Antibody variants against a VOC family protein

The target was a VOC family protein from Actinomycetes.

Target sequence: MLCRDEGEIDAYWANLSHVPDSEQCGWCKDRFGISWQIIPENMADLTRRPEQIGVMMGQKKIVIEELENA

Starting antibody Fv, numbered sequentially along each chain: VH: EVQLQQSGPELVKPGASVKISCKASGYTFTILNMNWMKQSPEKSLEWIGEINPRDGGTTDNQKFKAKATLTVDKSSSTAYMQLKSLTSEDSAVYYCARFAGDYWGQGTSVTVSS VL: DIVLTQSPASLAVSLGQRATISCRASESVVLFGLDLLQWYQQKPGQPPKVLIYAADRLDSGVPARFSGSGSGTDFSLNIHPVEEDDIAMYFCQQISNRPFTFGGGTKLEIK

Structure prediction before any mutation:
Amino acid sequence: MLCRDEGEIDAYWANLSHVPDSEQCGWCKDRFGISWQIIPENMADLTRRPEQIGVMMGQKKIVIEELENA
Amino acid sequence: EVQLQQSGPELVKPGASVKISCKASGYTFTILNMNWMKQSPEKSLEWIGEINPRDGGTTDNQKFKAKATLTVDKSSSTAYMQLKSLTSEDSAVYYCARFAGDYWGQGTSVTVSS
Amino acid sequence: DIVLTQSPASLAVSLGQRATISCRASESVVLFGLDLLQWYQQKPGQPPKVLIYAADRLDSGVPARFSGSGSGTDFSLNIHPVEEDDIAMYFCQQISNRPFTFGGGTKLEIK
């Protein structure tokens, strides 16, 4: 799932994430056990530096502002 | 500048516990998970686990889950790793490192001797 | 767990020549289109120092004679020209999937 902004990420995450223990690095699992990847369309721009990669790897739902501020 | 300062070397007896500290400075402690690694004298590096300093949540390598406990103190920007029930196989240098591995502590030597 | 197999275990290279170190992963290390494979240099008595992140991105302050290449499961670290300061252990690490894992290491010597 490529999302335009945090609003789209939040909407898809709220609808799809059902298994909190499976949440990691933009991945979630729905009530049927299917895994979904919910990421911004500009993820490549947000993960250029090691600090940004480090922040992303510690996230569950992707938070764009945290990557921008890294 | 970013620094990760670890506590000094430990010489301990089998069955004891040790607690290694890793004090972070030069960056906002809560933005990056802290990782812990073991390096044995003749073995490659092994990842022990990580801790999220915002909420104390951990992800542990299953191999070390019964051995190591990770904690943080946000007020002092310090991460801790406790190793329990030590045996000679736990003798190693232990490192903390922030994601994504761009800064490592200097290492803490743990020697378990009978 | 993703197993990283480094080769060779040790390598002796003349000054000015090329050193090539291989790292193969048992599974893809790709996440978000990034090959999350890192290369470290470790000198005696020191912690590892990252040289390359995301397979081919040189860390700040690392000399341009270090380079990384590869994708998916097959990766290489190249050092050209090799200098005396390059005598060290070299490790690869994947950070795509927990538990994160390291290669077994390669010792580089000058012959």
């Amino acid at each position: 799932m490529l999302c335009r902004d945090e609003g789209e990420i939040d909407a898809y995450w709220a609808n799809l994430s059902h298994v909190p223990d499976s949440e990691q690095c933009g991945w979630c699992k729905d009530r049927f056990g299917i895994s979904w990847q919910i990421i911004p369309e500009n993820m490549a721009d947000l993960t250029r530096r090691p600090e940004q990669i480090g922040v992303m790897m510690g996230q569950k739902k992707i938070v764009i502002e945290e990557l921008e501020n890294a | 500048e970013v620094q990760l300062q670890q506590s000094g070397p430990e010489l301990v007896k089998p069955g004891a516990s040790v607690k290694i500290s890793c004090k972070a400075s030069g960056y906002t402690f809560t933005i990056l998970n802290m990782n812990w690694m073991k390096q044995s004298p003749e073995k490659s590096l092994e990842w022990i686990g990580e801790i999220n300093p915002r909420d104390g949540g951990t992800t542990d390598n299953q191999k070390f889950k019964a051995k190591a406990t990770l904690t943080v103190d946000k007020s002092s920007s310090t991460a801790y790793m406790q190793l329990k029930s030590l045996t000679s196989e736990d003798s190693a240098v232990y490192y903390c490192a922030r994601f994504a591995g761009d800064y490592w502590g200097q290492g803490t030597s743990v020697t378990v001797s009978s | 767990d993703i197993v990283l197999t480094q080769s060779p275990a040790s390598l002796a290279v003349s000054l000015g020549q090329r050193a090539t170190i291989s790292c193969r992963a048992s599974e893809s290390v790709v996440l978000f289109g990034l090959d999350l494979l890192q290369w470290y240099q470790q000198k005696p008595g020191q912690p590892p120092k990252v040289l390359i992140y995301a397979a081919d991105r040189l860390d700040s302050g690392v000399p341009a004679r270090f380079s990384g290449s590869g994708s998916g499961t097959d990766f290489s670290l190249n050092i050209h020209p090799v200098e005396e300061d390059d005598i060290a252990m070299y490790f690869c690490q994947q950070i795509s999937n927990r538990p994160f894992t390291f290669g077994g290491g390669t010792k580089l010597e000058i012959k």

All structures and binding effects here were computed, not measured, and may be mistaken.

Variant 1. The starting antibody served as the template, the best design so far. Heavy Phe99→Trp enlarged a CDR-H3 ring that rested against Gly54 and Met57 in a target helix. Predicted affinity fell, and Phe99 stayed. The tryptophan reached Gly54 but lost Met57, suggesting that the larger ring fitted less well along the helix.

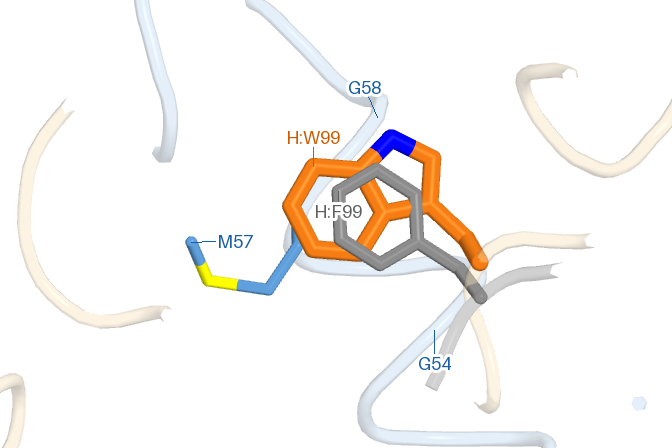
Heavy Phe99→Trp beside target Gly54, Met57 and Gly58, with the old side chain gray, the new one orange and the target's residues blue. Here and below, any dashes link polar atoms that lie close in one sampled model; the text counts only contacts that most of the models share.

Variant 2. Light Phe32→His changed a CDR-L1 ring nestled among target Cys25, Gln37, Ile39, Met43 and Met56. The replacement was expected to enhance affinity and entered the template. Histidine kept those contacts, added target Trp27, and formed hydrogen bonds with Gln37 and the backbone of Cys25. Nearby, light Leu31 gained contact with target Cys25, and light Leu34 with target Thr47. The imidazole ring probably suited this partly polar pocket because it could both fill the space and pair with polar groups that phenylalanine left unserved.

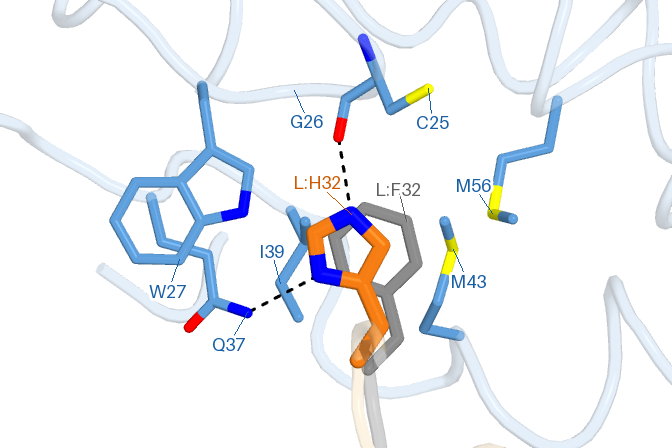
Light Phe32→His among target Cys25, Trp27, Gln37, Ile39, Met43 and Met56.

Variant 3. Heavy Ala100→Gly removed a CDR-H3 methyl group that only grazed target Pro50 and Gly54. Predicted affinity was essentially unchanged, so the template kept alanine. Glycine made no lasting contact, while light Leu34 picked up target Ile53. The methyl group apparently contributed little in this setting.

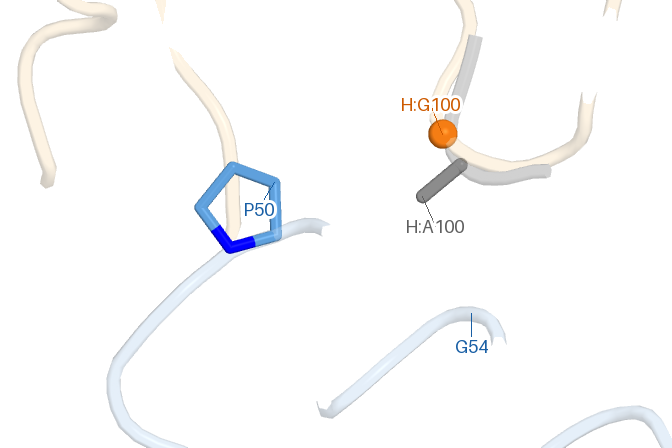
Heavy Ala100→Gly near target Pro50 and Gly54.

Variant 4. In CDR-L3, light Arg98→Ser shortened a side chain that lay against target Gln24 and hydrogen-bonded to the backbone of target Met57. This was expected to reduce affinity and was not adopted. Serine held neither contact. Although it can donate a hydrogen bond, it was probably too short to span the gap that arginine crossed.

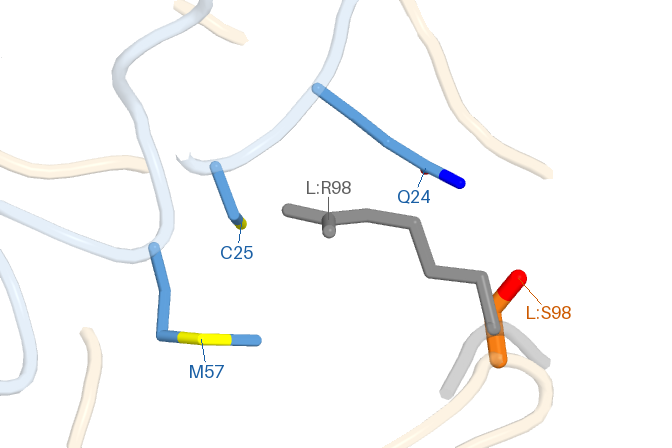
Light Arg98→Ser with target Gln24, Cys25 and Met57.

Variant 5. Light Ser96→Gly trimmed another CDR-L3 residue, one in marginal contact with target Met57. Predicted affinity held steady, and the template stayed as it was. Glycine had no consistent target partner, which suggested that the serine's faint contact had been dispensable.

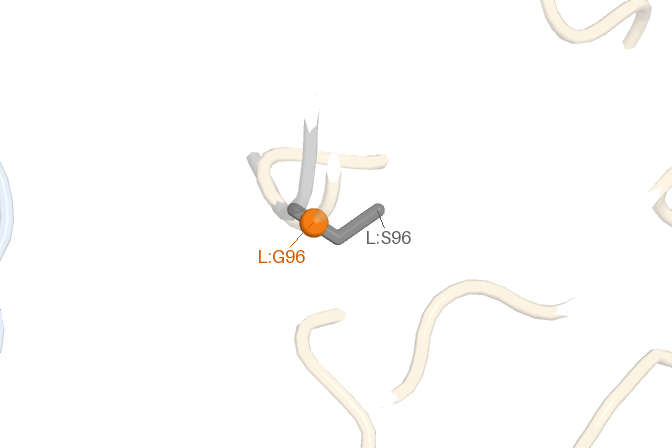
Light Ser96→Gly, with no target residue close enough to be drawn.

Variant 6. Light Ile95→Val took one carbon from a CDR-L3 side chain that brushed target Ile53 and Met57. No real change in affinity was predicted, and Ile95 was retained. Valine still skimmed Met57. Elsewhere, light Leu34 gained target Ile53 while light Tyr53 lost target Arg49. A conservative change at such a loosely engaged position seemed only to shuffle minor contacts.

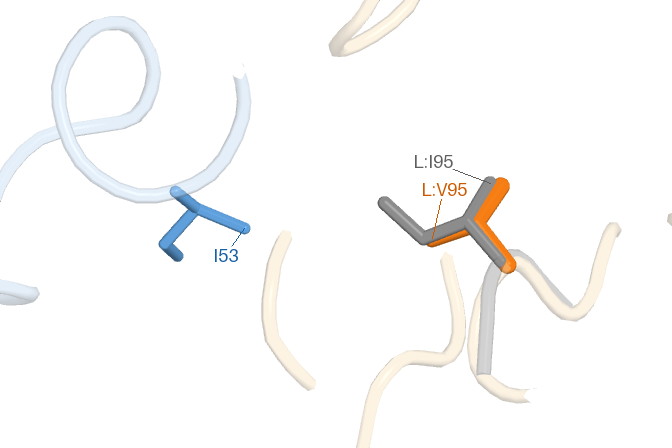
Light Ile95→Val near target Ile53.

Variant 7. Light Arg98→His put a ring in place of the arginine that bridged to target Gln24 and the Met57 backbone. Predicted affinity fell, leaving the template unaltered. Histidine scarcely reached Gln24 and lacked the hydrogen bond. Light Leu31 also lost target Cys25, and light His32 lost target Met43. Taken with the serine variant, this implied that polarity alone was insufficient and that arginine's reach mattered.

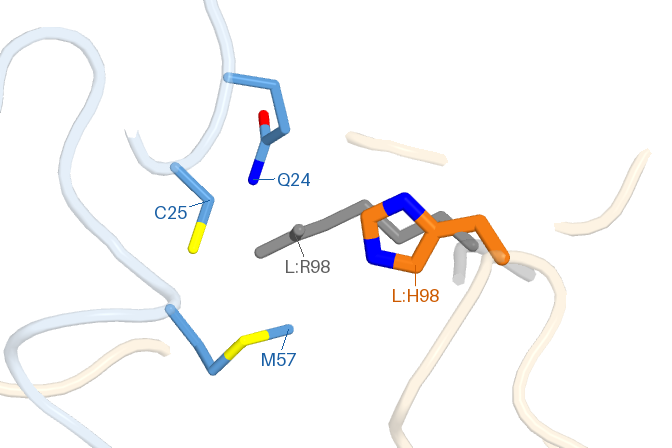
Light Arg98→His with target Gln24, Cys25 and Met57.

Variant 8. Light Leu34→Tyr introduced an aromatic ring where a CDR-L1 leucine leaned on target Thr47. Predicted affinity dropped sharply, and the replacement was discarded. The variant could not be placed reliably on the target, so its contacts were unknown. One plausible reason was that the longer, rigid tyrosine crowded a space that accommodated leucine.

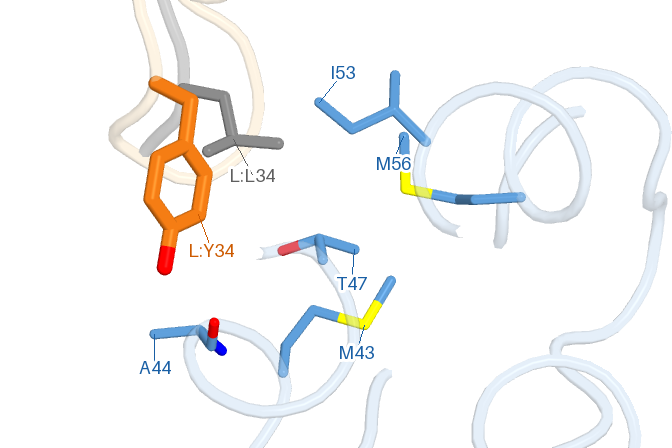
Light Leu34→Tyr laid onto the template's pose, near target Met43, Ala44, Thr47, Ile53 and Met56.

Variant 9. Light Leu31→Ala/Leu36→Met/Ser96→Gln/Arg98→Gln altered CDR-L1 and CDR-L3 together. Leu31 had touched target Cys25 and Met57, Leu36 had touched target Ile53, and Ser96 had grazed target Met57. Arg98 had supplied its contact with target Gln24 and its backbone hydrogen bond. The combination was expected to reduce affinity greatly and was dropped. No dependable binding mode emerged. Shrinking Leu31 and losing the arginine were both plausible costs, but the individual effects could not be separated.

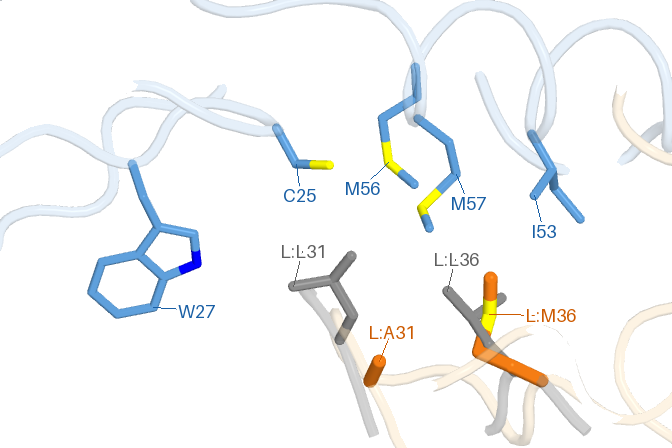
Light Leu31→Ala/Leu36→Met near target Cys25, Trp27, Ile53, Met56 and Met57.

Variant 10. Heavy Leu32→Lys placed a charge in CDR-H1, where leucine covered target Gly54 and Val55. Predicted affinity fell steeply, so leucine remained. Lysine touched Val55 but not Gly54. Light Tyr53 also lost its hydrogen bond to the backbone of target Arg48 and its contact with Arg49, and heavy Asp102 no longer lay near target Glu51. A flexible, charged chain was probably a poor cover for this nonpolar patch, and the disturbance appeared to spread across the interface.

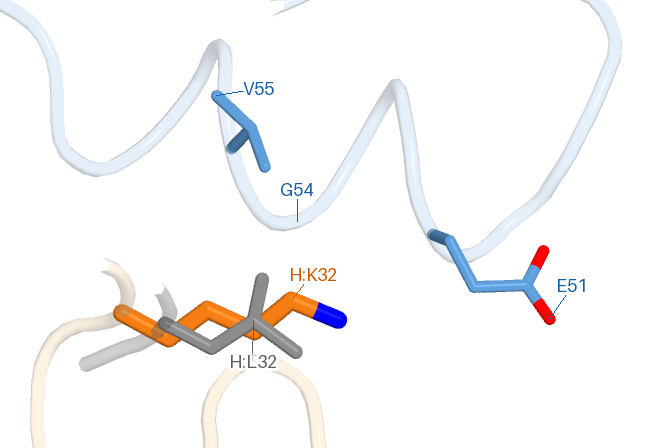
Heavy Leu32→Lys beside target Glu51, Gly54 and Val55.

Variant 11. Heavy Asp102→Asn neutralized a CDR-H3 carboxylate that sat close to another, that of target Glu51. Predicted affinity rose, and this variant became the template. Asparagine formed no persistent target contact, and light His32 even lost target Met56. The gain therefore most likely came from relieving repulsion between like charges while keeping a side chain of similar shape.

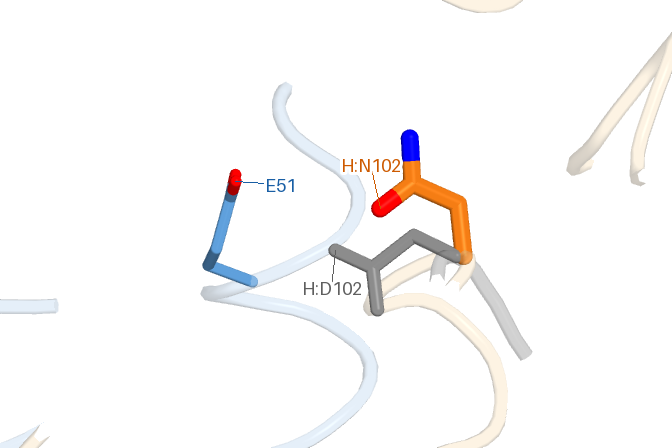
Heavy Asp102→Asn near target Glu51.

Variant 12. Heavy Thr28→Gly/Ile31→Thr/Phe99→Asn/Ala100→Gly made residues in CDR-H1 and CDR-H3 smaller. In the current template, Thr28 had no regular target partner, Ile31 grazed target Val55, and Phe99 now only brushed target Gly54. Ala100 lay against target Pro50 and Ile53, with a hydrogen bond between its backbone and that of target Glu51. Together the replacements were expected to enhance affinity, and all were carried forward. Asn99 sat against Gly54 and hydrogen-bonded to its backbone. Gly100 only skimmed Pro50, Glu51 and Gly54, while Gly28 and Thr31 behaved like their predecessors. The new hydrogen bond was a plausible benefit, since glycine leaves a helix backbone accessible, but no single replacement could be credited.

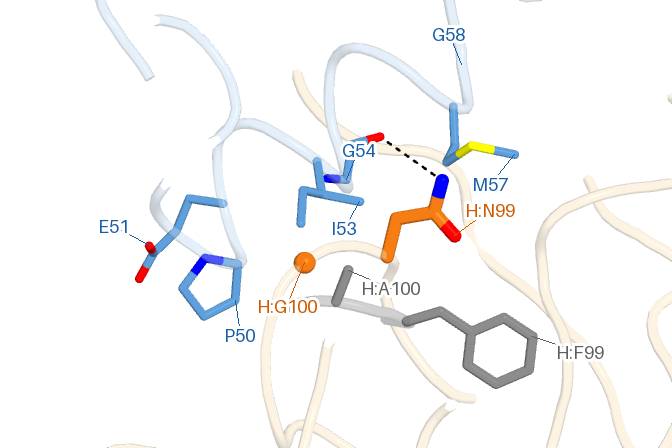
Heavy Phe99→Asn/Ala100→Gly along target Pro50, Glu51, Ile53, Gly54, Met57 and Gly58.

Variant 13. Heavy Arg54→Asn/Gly100→Asp was combined with light Leu31→Glu/Leu34→Tyr. Arg54, in CDR-H2, had formed a salt bridge with target Glu66, and Gly100 had lain at the edge of target Pro50, Glu51 and Gly54. Leu31 had contacted target Cys25 and Met57, and Leu34 target Thr47 and Ile53. A large fall in affinity was predicted, and the template was kept. The complex had no trustworthy arrangement. Tyr34 had already been costly alone and might have sufficed, although removing the salt bridge and placing acids near Glu51 and Met57 could have added to the loss.

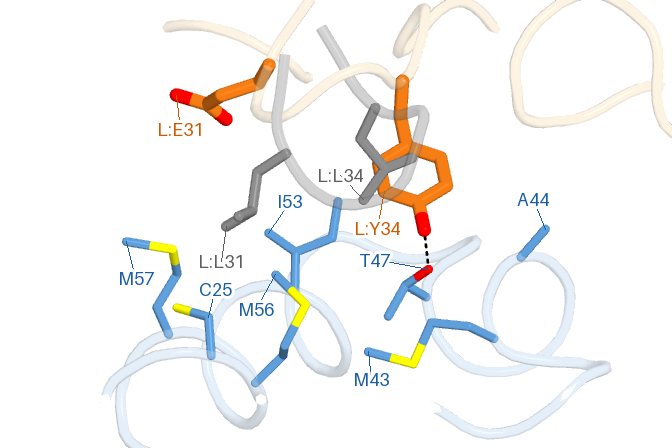
Light Leu31→Glu/Leu34→Tyr near target Cys25, Met43, Thr47, Ile53, Met56 and Met57.

Variant 14. Heavy Arg54→Glu, joined by light Leu31→Arg/Leu36→Ile/Tyr53→Trp, reversed the charge facing target Glu66. Leu31 had rested on target Cys25 and Met57, while Leu36 lightly touched target Ile53, Met56 and Met57. Tyr53, a framework residue, had lain against target Pro50 and Ile53 and hydrogen-bonded to the Arg48 backbone. This set was expected to reduce affinity severely and was left behind. How it would sit on the target was unresolved. Repulsion from Glu66, a charge against Met57 and loss of the tyrosine hydroxyl were all possible causes, none tested alone.

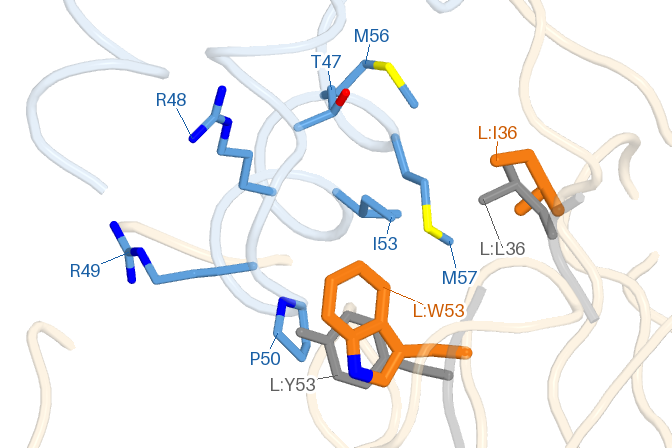
Light Leu36→Ile/Tyr53→Trp near target Thr47, Arg48, Pro50, Ile53, Met56 and Met57.

Variant 15. Heavy Asn33→Ser/Asn99→Asp was paired with light Leu36→Phe/Tyr53→Arg. Asn33 had grazed target Gly58, and Asn99 had bonded to the backbone of target Gly54. Leu36 had loosely met target Ile53, Met56 and Met57, and Tyr53 had engaged target Arg48, Pro50 and Ile53. Predicted affinity fell a long way, and none of these was kept. The antibody adopted a different pose, with Ser33 free of the target and Asp99 near the like charge of target Glu66. Phe36 met target Gln24, Cys25 and Met57, while Arg53 touched target Pro50 and Gly54 and bonded to the Pro50 backbone. These new contacts apparently did not make up for the original arrangement, though the responsible replacement was unclear.

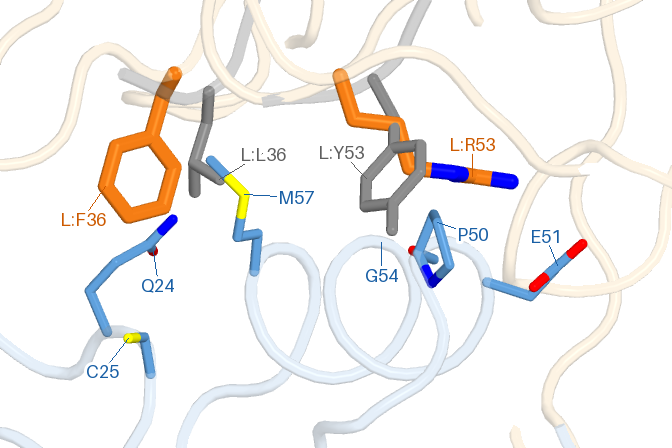
Light Leu36→Phe/Tyr53→Arg, with the template laid onto the variant's pose, near target Gln24, Cys25, Pro50, Glu51, Gly54 and Met57.

Variant 16. Light Phe100→Pro replaced a CDR-L3 ring that pressed against target Met57. Predicted affinity stayed about level, and phenylalanine was retained. Proline had no stable target contact, and light Arg98 lost target Gln24. However, heavy Arg98 gained a salt bridge to target Glu51, heavy Asn102 hydrogen-bonded to the same residue, and light Leu36 settled against target Ile53. These gains may have offset the losses.

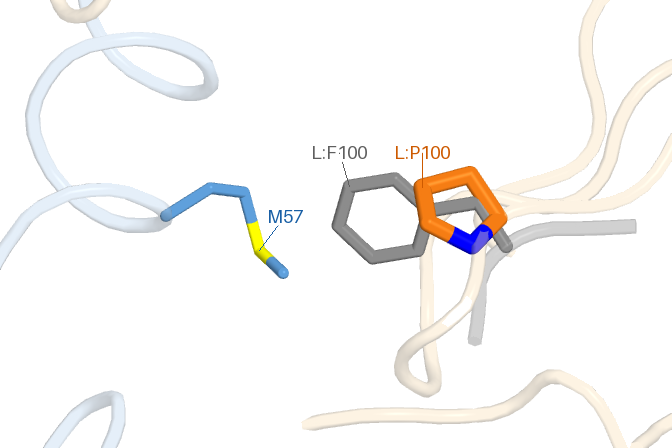
Light Phe100→Pro beside target Met57.

The best design was variant 12, which carried light Phe32→His and heavy Thr28→Gly/Ile31→Thr/Phe99→Asn/Ala100→Gly/Asp102→Asn. Its predicted affinity was far above that of the starting antibody, and its interface was modelled with confidence.

Final sequences: VH: EVQLQQSGPELVKPGASVKISCKASGYGFTTLNMNWMKQSPEKSLEWIGEINPRDGGTTDNQKFKAKATLTVDKSSSTAYMQLKSLTSEDSAVYYCARNGGNYWGQGTSVTVSS VL: DIVLTQSPASLAVSLGQRATISCRASESVVLHGLDLLQWYQQKPGQPPKVLIYAADRLDSGVPARFSGSGSGTDFSLNIHPVEEDDIAMYFCQQISNRPFTFGGGTKLEIK

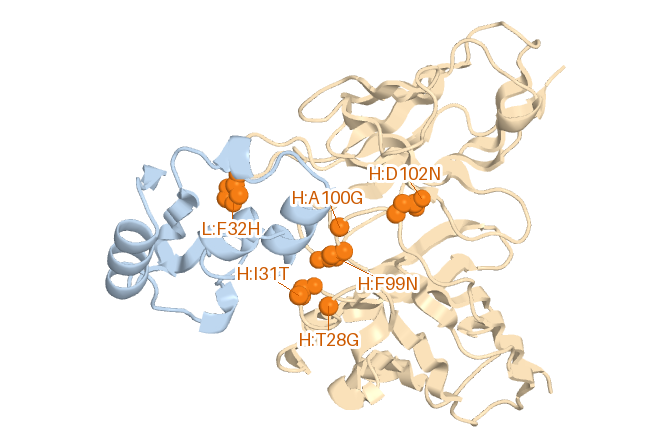
The final complex, with the target pale blue, the antibody pale orange and the side chains that differ from the start shown as orange spheres.

The predictions favored nonpolar cover over the target helix running from Pro50 to Gly58, supplied by leucines at heavy 32 on Gly54 and Val55, light 31 on Met57 and nearby Cys25, and light 34 on Ile53 and nearby Thr47. Light Phe100 also covered Met57 but proved replaceable by proline.

Around that cover, they favored well-placed hydrogen bonds, often to the target's backbone. Light 32 was best served by histidine, a polar ring pairing with target Cys25 and Gln37, and light 98 by a long arginine reaching target Met57. Heavy Asn99 bonded to target Gly54, although it arrived as part of a group. The best design also kept light Tyr53 and Arg57 on the backbone of the target's Thr47–Arg48 loop, and heavy Arg54 opposite target Glu66, none of them tested singly.

The predictions disfavored an acid beside target Glu51, where neutral heavy Asn102 did better, along with lysine at heavy 32, bulkier rings at heavy 99 and light 34, and shorter side chains at light 98. Trimming marginal contacts at light 95 and 96 made little difference.